Student: The target is a DUF2442 domain-containing protein from Chitinophagaceae.

Target sequence: MNSVKEIKNKNQAINWVKDLSFNQLPKIENVAFIKDEIAFILNDGRVIYIPISWSKKLLKATISQRQNFKNNGIHVFWDDIDEIIGVKNILFGKELFL

Starting minibinder: MVERLKRYTERIRNSVRDEEAIEFLDRMHDAVEDEDLEALEEIKEEIEKAKKMKDHEQLMAFVEYLIDELN

Folding the sequences together gives this model.
Amino acid sequence: MNSVKEIKNKNQAINWVKDLSFNQLPKIENVAFIKDEIAFILNDGRVIYIPISWSKKLLKATISQRQNFKNNGIHVFWDDIDEIIGVKNILFGKELFL
Amino acid sequence: MVERLKRYTERIRNSVRDEEAIEFLDRMHDAVEDEDLEALEEIKEEIEKAKKMKDHEQLMAFVEYLIDELN
């Protein structure tokens, strides 16, 4: 269990992320699955890898289900498995995978 | 499909703090529940006019996704 100070700082950081304007953030250009990670290619030139295990739904999904997504630049939607991952989730870490 | 769209709307709602954005998302949630495409189109037009709203880009992209899914 996190200390009270760590919990307070985490809530402040979550609120700061929620308050960020999307025009300050890159857009998602593409998604690829590489070994046990998800690679998110961003339009600012970065590639951010997150473990597939951060999403139970993607972890359990077939290869076909993982590759069947829609991307609107701000969110990636995996409709077959009822999963959605936003650019803020990608940039600011596991605690924002809601 | 409707249940999925409602769950997506709820997840996005939990990711924002702006009361104007929350009100739009609550209206989107109701419209999705009713499969009311006309209501979603009206919401989209209002979001288009709310260019100063902090979550404008996110809500525009999402309402367009909802319209495409219900169309």
């Amino acid at each position: 269990m996190n200390s009270v100070k760590e919990i307070k700082n985490k809530n402040q950081a979550i609120n700061w992320v929620k308050d960020l304007s999307f025009n300050q953030l890159p857009k998602i250009e593409n998604v690829a699955f590489i070994k046990d990670e998800i690679a998110f290619i961003l339009n600012d030139g970065r590639v951010i890898y997150i473990p597939i295990s951060w999403s139970k739904k993607l972890l359990k999904a077939t290869i076909s289900q993982r590759q069947n997504f829609k991307n609107n630049g701000i969110h990636v939607f995996w409709d077959d498995i009822d999963e959605i991952i936003g650019v803020k989730n990608i940039l600011f870490g596991k605690e924002l995978f809601l | 499909m409707v249940e999925r769209l409602k769950r997506y709307t709820e997840r996005i709602r939990n990711s924002v703090r702006d009361e104007e954005a929350i009100e739009f998302l609550d209206r989107m949630h109701d419209a999705v529940e009713d499969e009311d495409l006309e209501a979603l189109e009206e919401i989209k037009e209002e979001i288009e006019k709310a260019k100063k709203m902090k979550d404008h880009e996110q809500l525009m992209a999402f309402v367009e996704y909802l319209i495409d899914e219900l169309n």

Tutor: All structures and binding outcomes here are computed predictions, untested by experiment.

Student: What do R11K and F62Y do? Binder Arg11 forms a salt bridge with target Glu83 and hydrogen-bonds to the backbone of Ile84 and Leu98, while binder Phe62 rests on target Phe77.

Tutor: This mutant is expected to be a stronger binder and becomes the incumbent. Lys11 keeps the salt bridge without the backbone bonds, and Tyr62 stays against target Phe77. These contacts don't explain the gain.

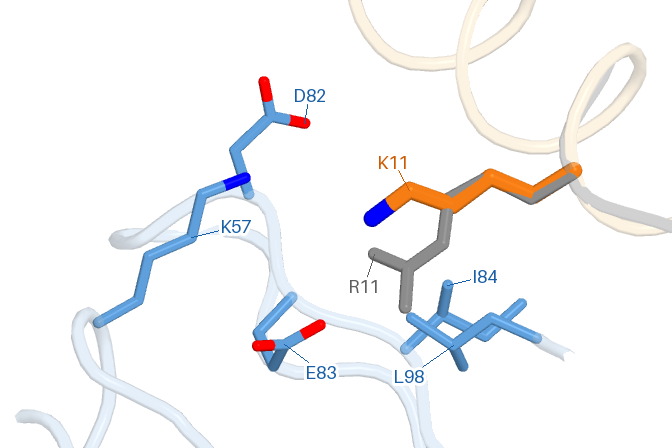
R11K near target Glu83, Ile84 and Leu98, with the old side chain gray, the new one orange and target residues blue. Dashes in these pictures mark polar contacts in a single prediction; the text counts only contacts that most of the models share.

Student: And K11R with V16L? Binder Lys11 meets target Glu83 and Ile84, and loop residue Val16 grazes target Lys18.

Tutor: Expect a much weaker binder. Arg11 regains a backbone bond to target Ile84, Leu16 only grazes Lys18, and binder Ala61 loses its hydrogen bond to target Asn72. Leucine may fit the loop poorly, but neither mutation is isolated.

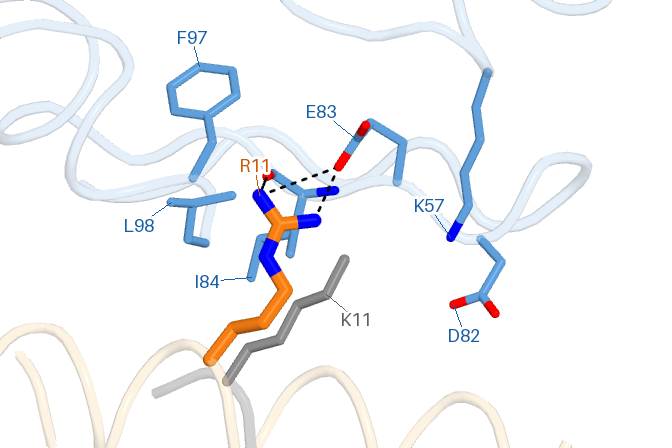
K11R with target Glu83 and Ile84.

Student: How about R7Q, E57N and A61I? Binder Arg7 pairs with target Asp82, Glu57 touches target Ile74, and Ala61's backbone bonds to target Asn72.

Tutor: Together they are expected to give a weaker binder. Gln7 and Asn57 hardly reach the target, and Ile61 touches Asn72 without the hydrogen bond. The lost salt bridge is one plausible cause.

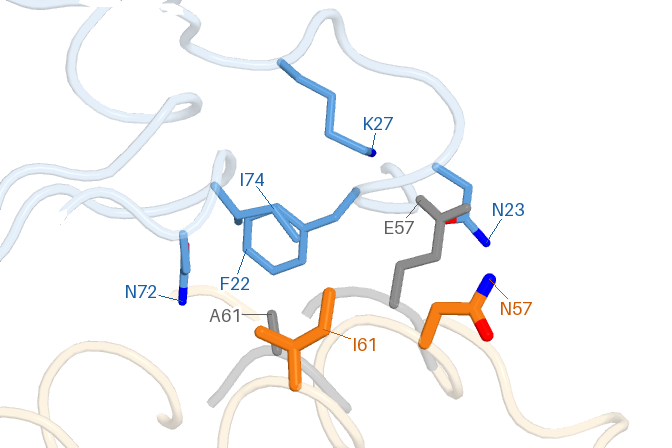
E57N and A61I near target Asn23, Asn72 and Ile74.

Student: What about D55H and Q58M? The binder's loop residue Asp55 skims target Lys18 and Phe22, and Gln58, in helix 4, lies against target Phe22, Ile74 and His75.

Tutor: The prediction is a stronger binder, so both are kept. His55 settles against target Ser21 and Phe22, bonding to the latter's backbone. Met58 keeps glutamine's neighbours, and binder Val16 now reaches Phe22. A ring and a flexible nonpolar chain probably cover this greasy patch better.

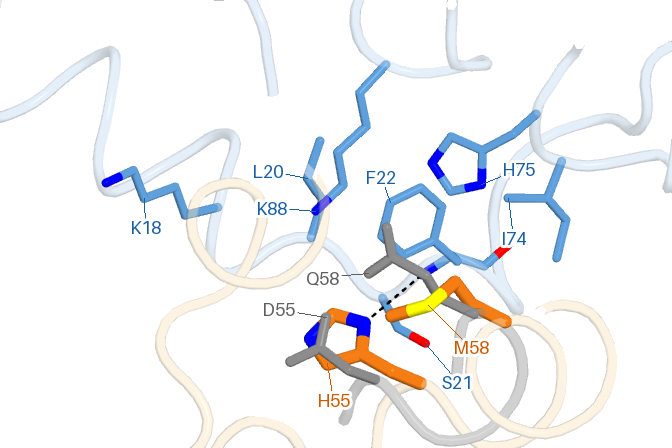
Q58M and D55H around target Ser21, Phe22, Ile74 and His75.

Student: Do E41K and M60L matter? Neither binder residue has a lasting target contact.

Tutor: The mutant is expected to bind about as well, and the incumbent stays. The replacements also sit clear of the target, probably why even a charge reversal is tolerated.

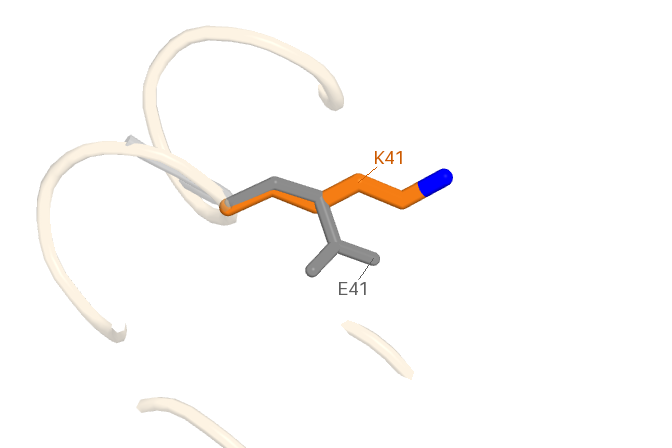
E41K, with no target residue near enough to draw.

Student: What happens with R4E and R7A? These arginines in the binder's first helix form salt bridges with target Asp79 and Asp82, respectively.

Tutor: A far weaker binder is expected, and it cannot be placed reliably on the target. Removing both positive charges and adding a negative one probably sets the helix against this acidic patch.

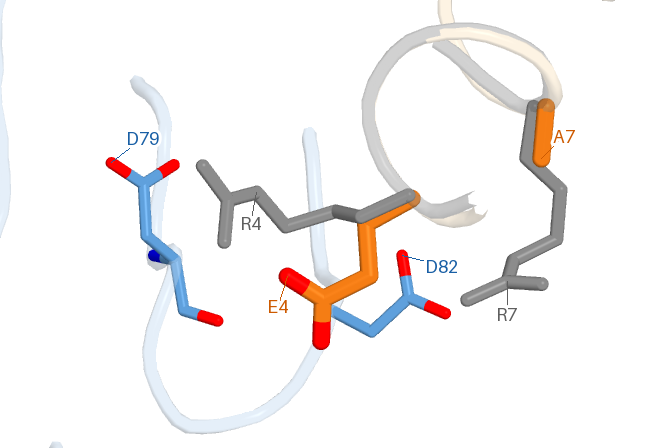
R4E and R7A laid onto the incumbent's pose, beside target Asp79 and Asp82.

Student: And M58F with Y62K? Binder Met58 contacts target Phe22, Ile74 and His75, and Tyr62 leans on target Phe77.

Tutor: This mutant is also expected to be a much weaker binder, with no dependable binding position. Rigid phenylalanine might crowd methionine's site, while lysine puts a charge where rings met. Either could be responsible.

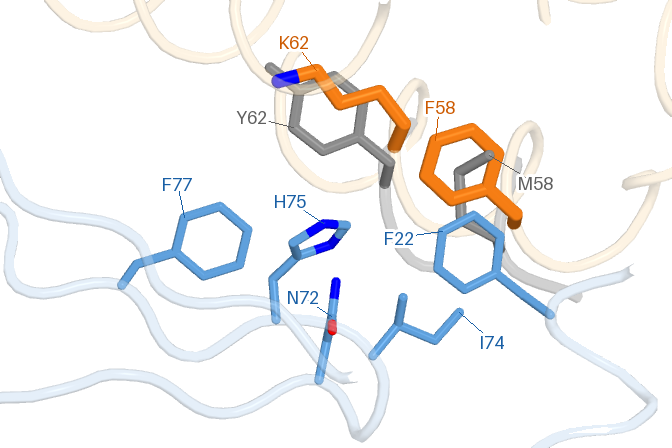
M58F and Y62K near target Phe22, Ile74, His75 and Phe77.

Student: What of S15D and Y65N? Binder Ser15 has a backbone bond to target Lys88, while Tyr65 touches target Phe77 and bonds to Asp79.

Tutor: Predicted binding is essentially unchanged, so neither is adopted. Asp15 keeps the bond and adds contact with target Phe22 and Phe97. Asn65 gives up tyrosine's partners for target Asn72. Gains may offset losses, or neither position matters much.

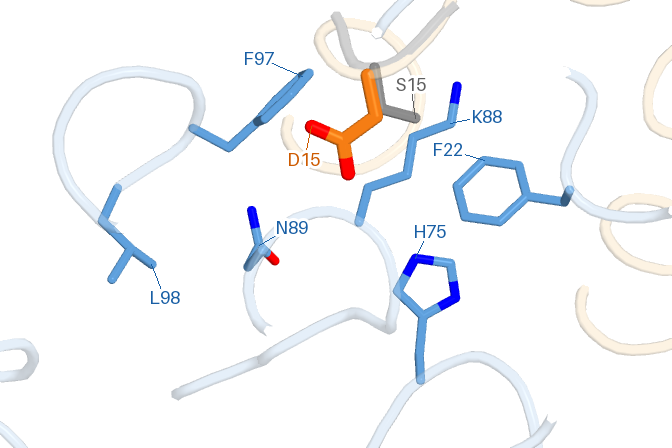
S15D near target Phe22, Lys88 and Phe97.

Student: How do R17W and Y62N fare? Binder Arg17 lies along target Asn15 and Lys18 and pairs with Asp19, and Tyr62 sits on target Phe77.

Tutor: They are expected to make a far weaker binder. Trp17 stays by target Asn15 and Lys18 but cannot form the salt bridge, though binder Lys54 picks one up. Asn62 bonds to target Asn72 and His75 and leaves Phe77. Those polar bonds may be poor compensation for ring contact.

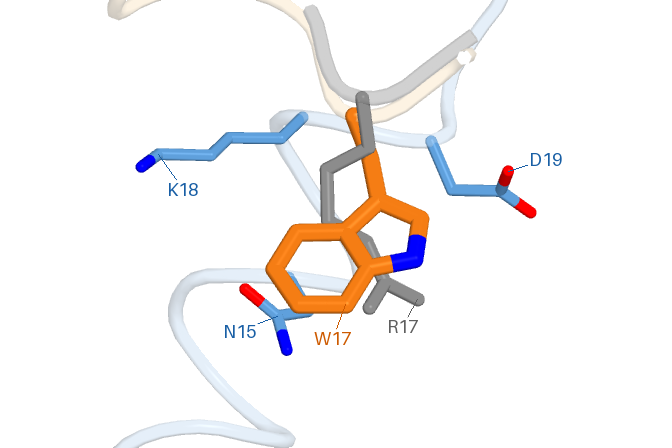
R17W with target Asn15, Lys18 and Asp19.

Student: What about N14Q and Y65F? Binder Asn14 makes a backbone bond to target Lys18, and Tyr65 meets target Phe77 and Asp79.

Tutor: Neither a stronger nor a weaker binder is expected, and the incumbent holds. Gln14 only brushes target Lys18, and Phe65 touches target Lys70 and Phe77 without bonding to Asp79. Both hydrogen bonds look dispensable.

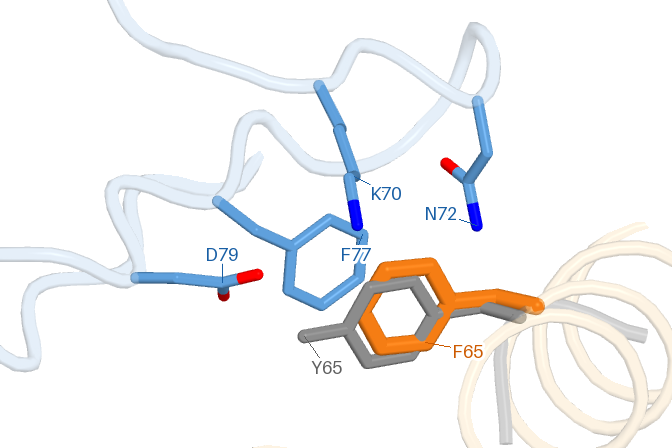
Y65F among target Lys70, Phe77 and Asp79.

Student: And S15T, M53K and Y62K? Binder Ser15 bonds to target Lys88, Met53 skims target Asn23, and Tyr62 covers target Phe77.

Tutor: Here a much weaker binder is expected. Thr15 adds contact with target Phe22 and Phe97, and Lys53 remains marginal. Lys62 finds no steady partner, and neighbouring Ala61 leaves target Asn72. Each mutant lacking a ring at 62 has fallen sharply, which implicates that position, though it never changed alone.

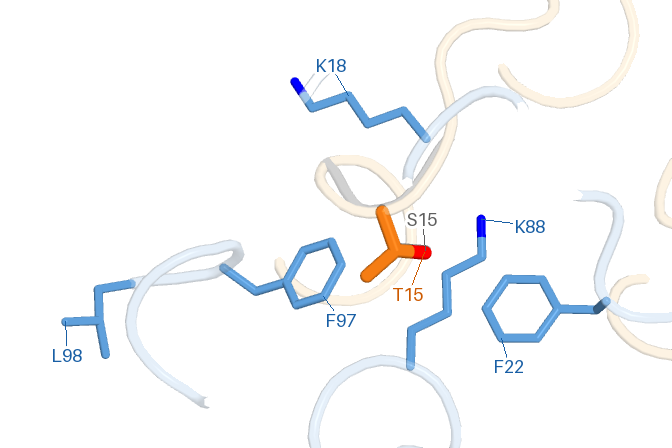
S15T near target Phe22, Lys88 and Phe97.

Student: What do Y8F, M58E and Y62F do? Binder Tyr8 nestles among target Phe77, Asp82, Glu83 and Ile84, bonding to Asp79 and the backbone of Trp78 and Glu83. Binder Met58 contacts target Phe22, Ile74 and His75, and Tyr62 meets Phe77.

Tutor: The mutant is expected to be a weaker binder. All three keep their packing partners, but Phe8 lacks the hydroxyl and loses the hydrogen bonds, while Glu58 brings charge to a largely nonpolar patch. Both are plausible costs, and Tyr62's hydroxyl may count too.

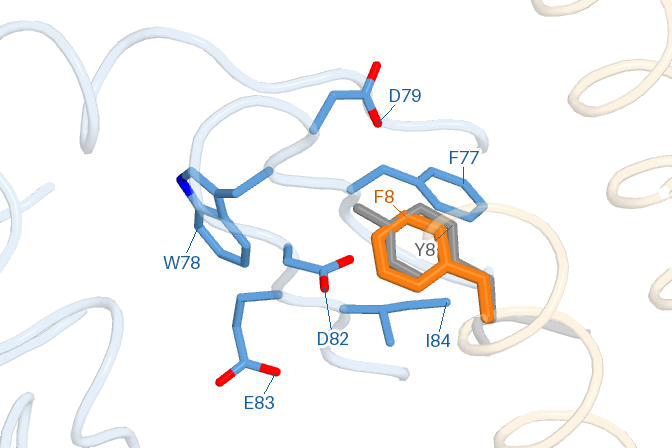
Y8F among target Phe77, Trp78, Asp79, Glu83 and Ile84.

Student: How about R4I and N14Y? Binder Arg4 lies against target Asp82 and pairs with Asp79, and Asn14's backbone bonds to target Lys18.

Tutor: Predicted strength hardly moves, so the incumbent remains. Ile4 touches only target Asp82, and Tyr14 keeps the backbone bond. The salt bridge at 4 seems expendable, at least with binder Arg7 present.

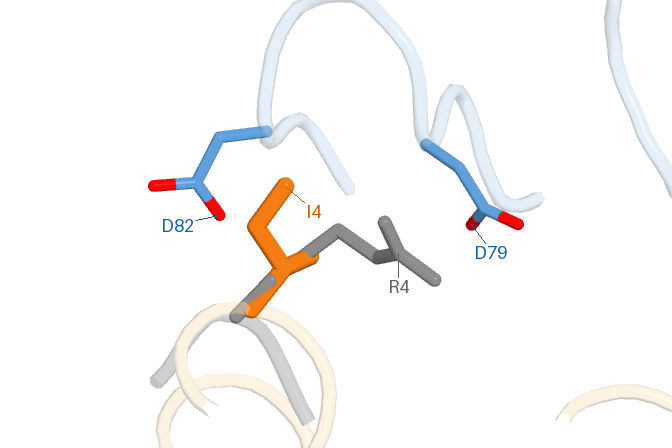
R4I beside target Asp79 and Asp82.

Student: What about K11R, H56S and E69Q? Binder Lys11 meets target Glu83 and Ile84, His56 grazes target Asn23, and Glu69 pairs with target Lys70 but sits near Asp79.

Tutor: This is expected to be a stronger binder and takes over as incumbent. Arg11 adds a bond to target Ile84's backbone, Ser56 bonds to target Asn23, and Gln69 bonds to target Asp79. A small polar side chain probably suits Asn23, and the neutral amide should relieve repulsion. K11R also appeared in a much weaker mutant, so its share is unclear.

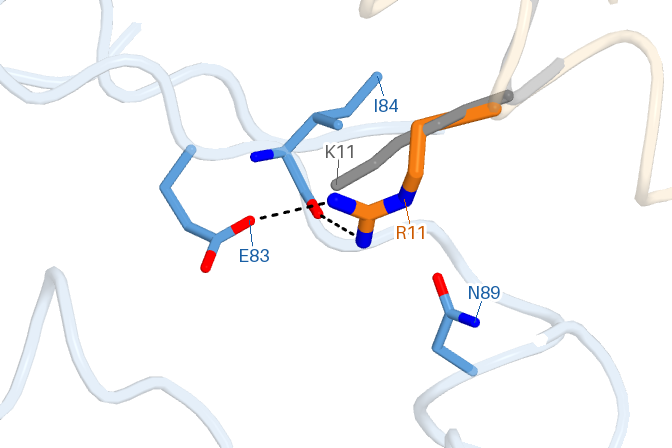
K11R with target Glu83, Ile84 and Asn89.

Student: And R11I with S56T? Binder Arg11 engages target Glu83 and Ile84, and Ser56 bonds to target Asn23.

Tutor: Expect a comparable binder, which is not kept. Ile11 retains only contact with target Ile84, while Thr56 preserves the Asn23 bonds. Packing may therefore be enough at 11.

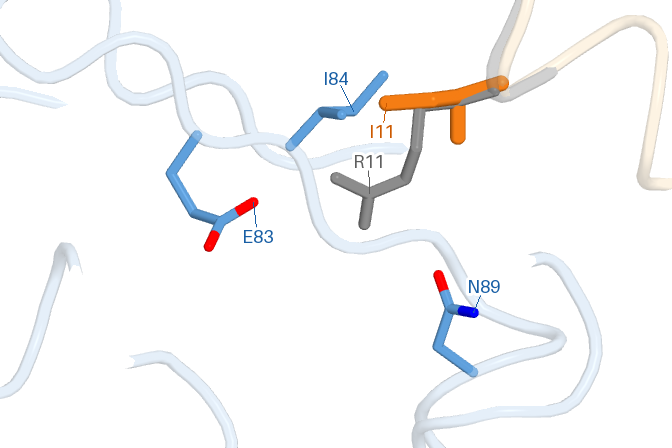
R11I with target Glu83, Ile84 and Asn89.

Student: What do Y65F and Q69N do? Binder Tyr65 touches target Phe77, and both residues bond to target Asp79.

Tutor: Predicted binding stays level, and the incumbent stands. Phe65 rests on target Lys70 and Phe77, and the shorter Asn69 scarcely reaches Asp79. Both bonds go, suggesting that being uncharged at 69 matters more than bonding.

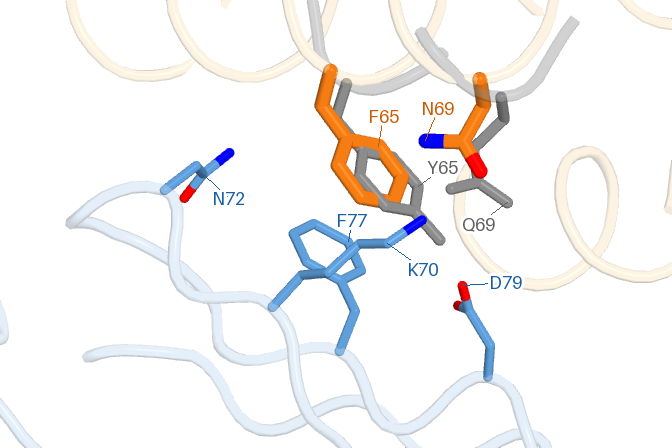
Y65F and Q69N near target Lys70, Phe77 and Asp79.

Student: How about R4Y and Y62W? Binder Arg4 pairs with target Asp79, and Tyr62 lies on target Phe77.

Tutor: A weaker binder is expected, so they are dropped. Tyr4 touches target Asp79 and Trp62 stays on Phe77, but binder Ala61 and Gln69 lose their bonds to target Asn72 and Asp79. Since isoleucine was tolerated at 4, tryptophan's bulk may be disturbing helix 4, though tyrosine could contribute.

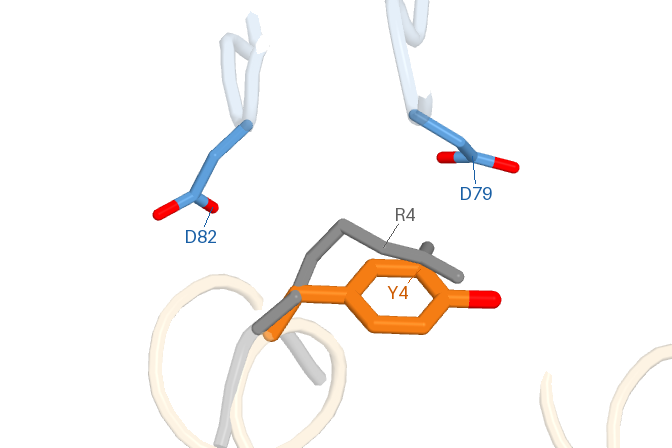
R4Y beside target Asp79 and Asp82.

Student: Which design is best overall?

Tutor: The incumbent, carrying D55H, H56S, Q58M, F62Y and E69Q, with Arg11 restored. It is expected to be a much stronger binder than the start, and its interface is confidently predicted.

Final sequence: MVERLKRYTERIRNSVRDEEAIEFLDRMHDAVEDEDLEALEEIKEEIEKAKKMKHSEMLMAYVEYLIDQLN

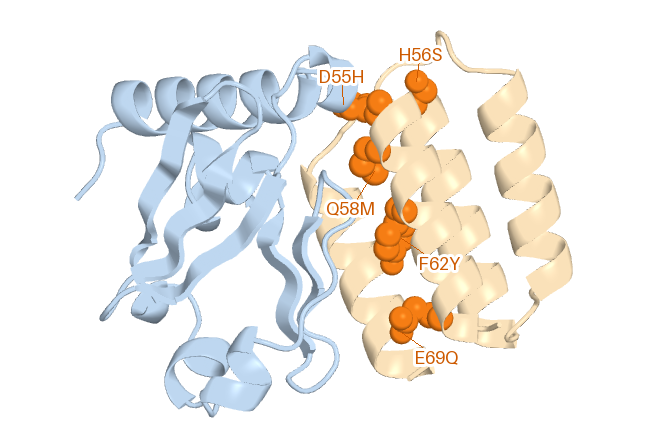
The final complex, target pale blue and binder pale orange, with side chains that differ from the start as orange spheres.

Student: What does this target want from a binder?

Tutor: The predictions favor covering its nonpolar patches: tyrosine at binder position 62 against target Phe77, and methionine at 58 with histidine at 55 around target Phe22. Along the target's acidic stretch, they favor Tyr8 for packing and hydrogen bonds, Arg7 opposite Asp82, and a neutral residue at 69 near Asp79. Serine or threonine at 56 suits target Asn23, and Arg17 complements target Asp19. Binder positions 11, 14, 15 and 65 look more permissive.

Because the mutations came in groups, the warnings are inferences too. The predictions argue against lysine, asparagine and perhaps tryptophan at 62, phenylalanine or glutamate at 58, leucine at 16, and replacing the positive charges at 4 and 7 with a net negative one.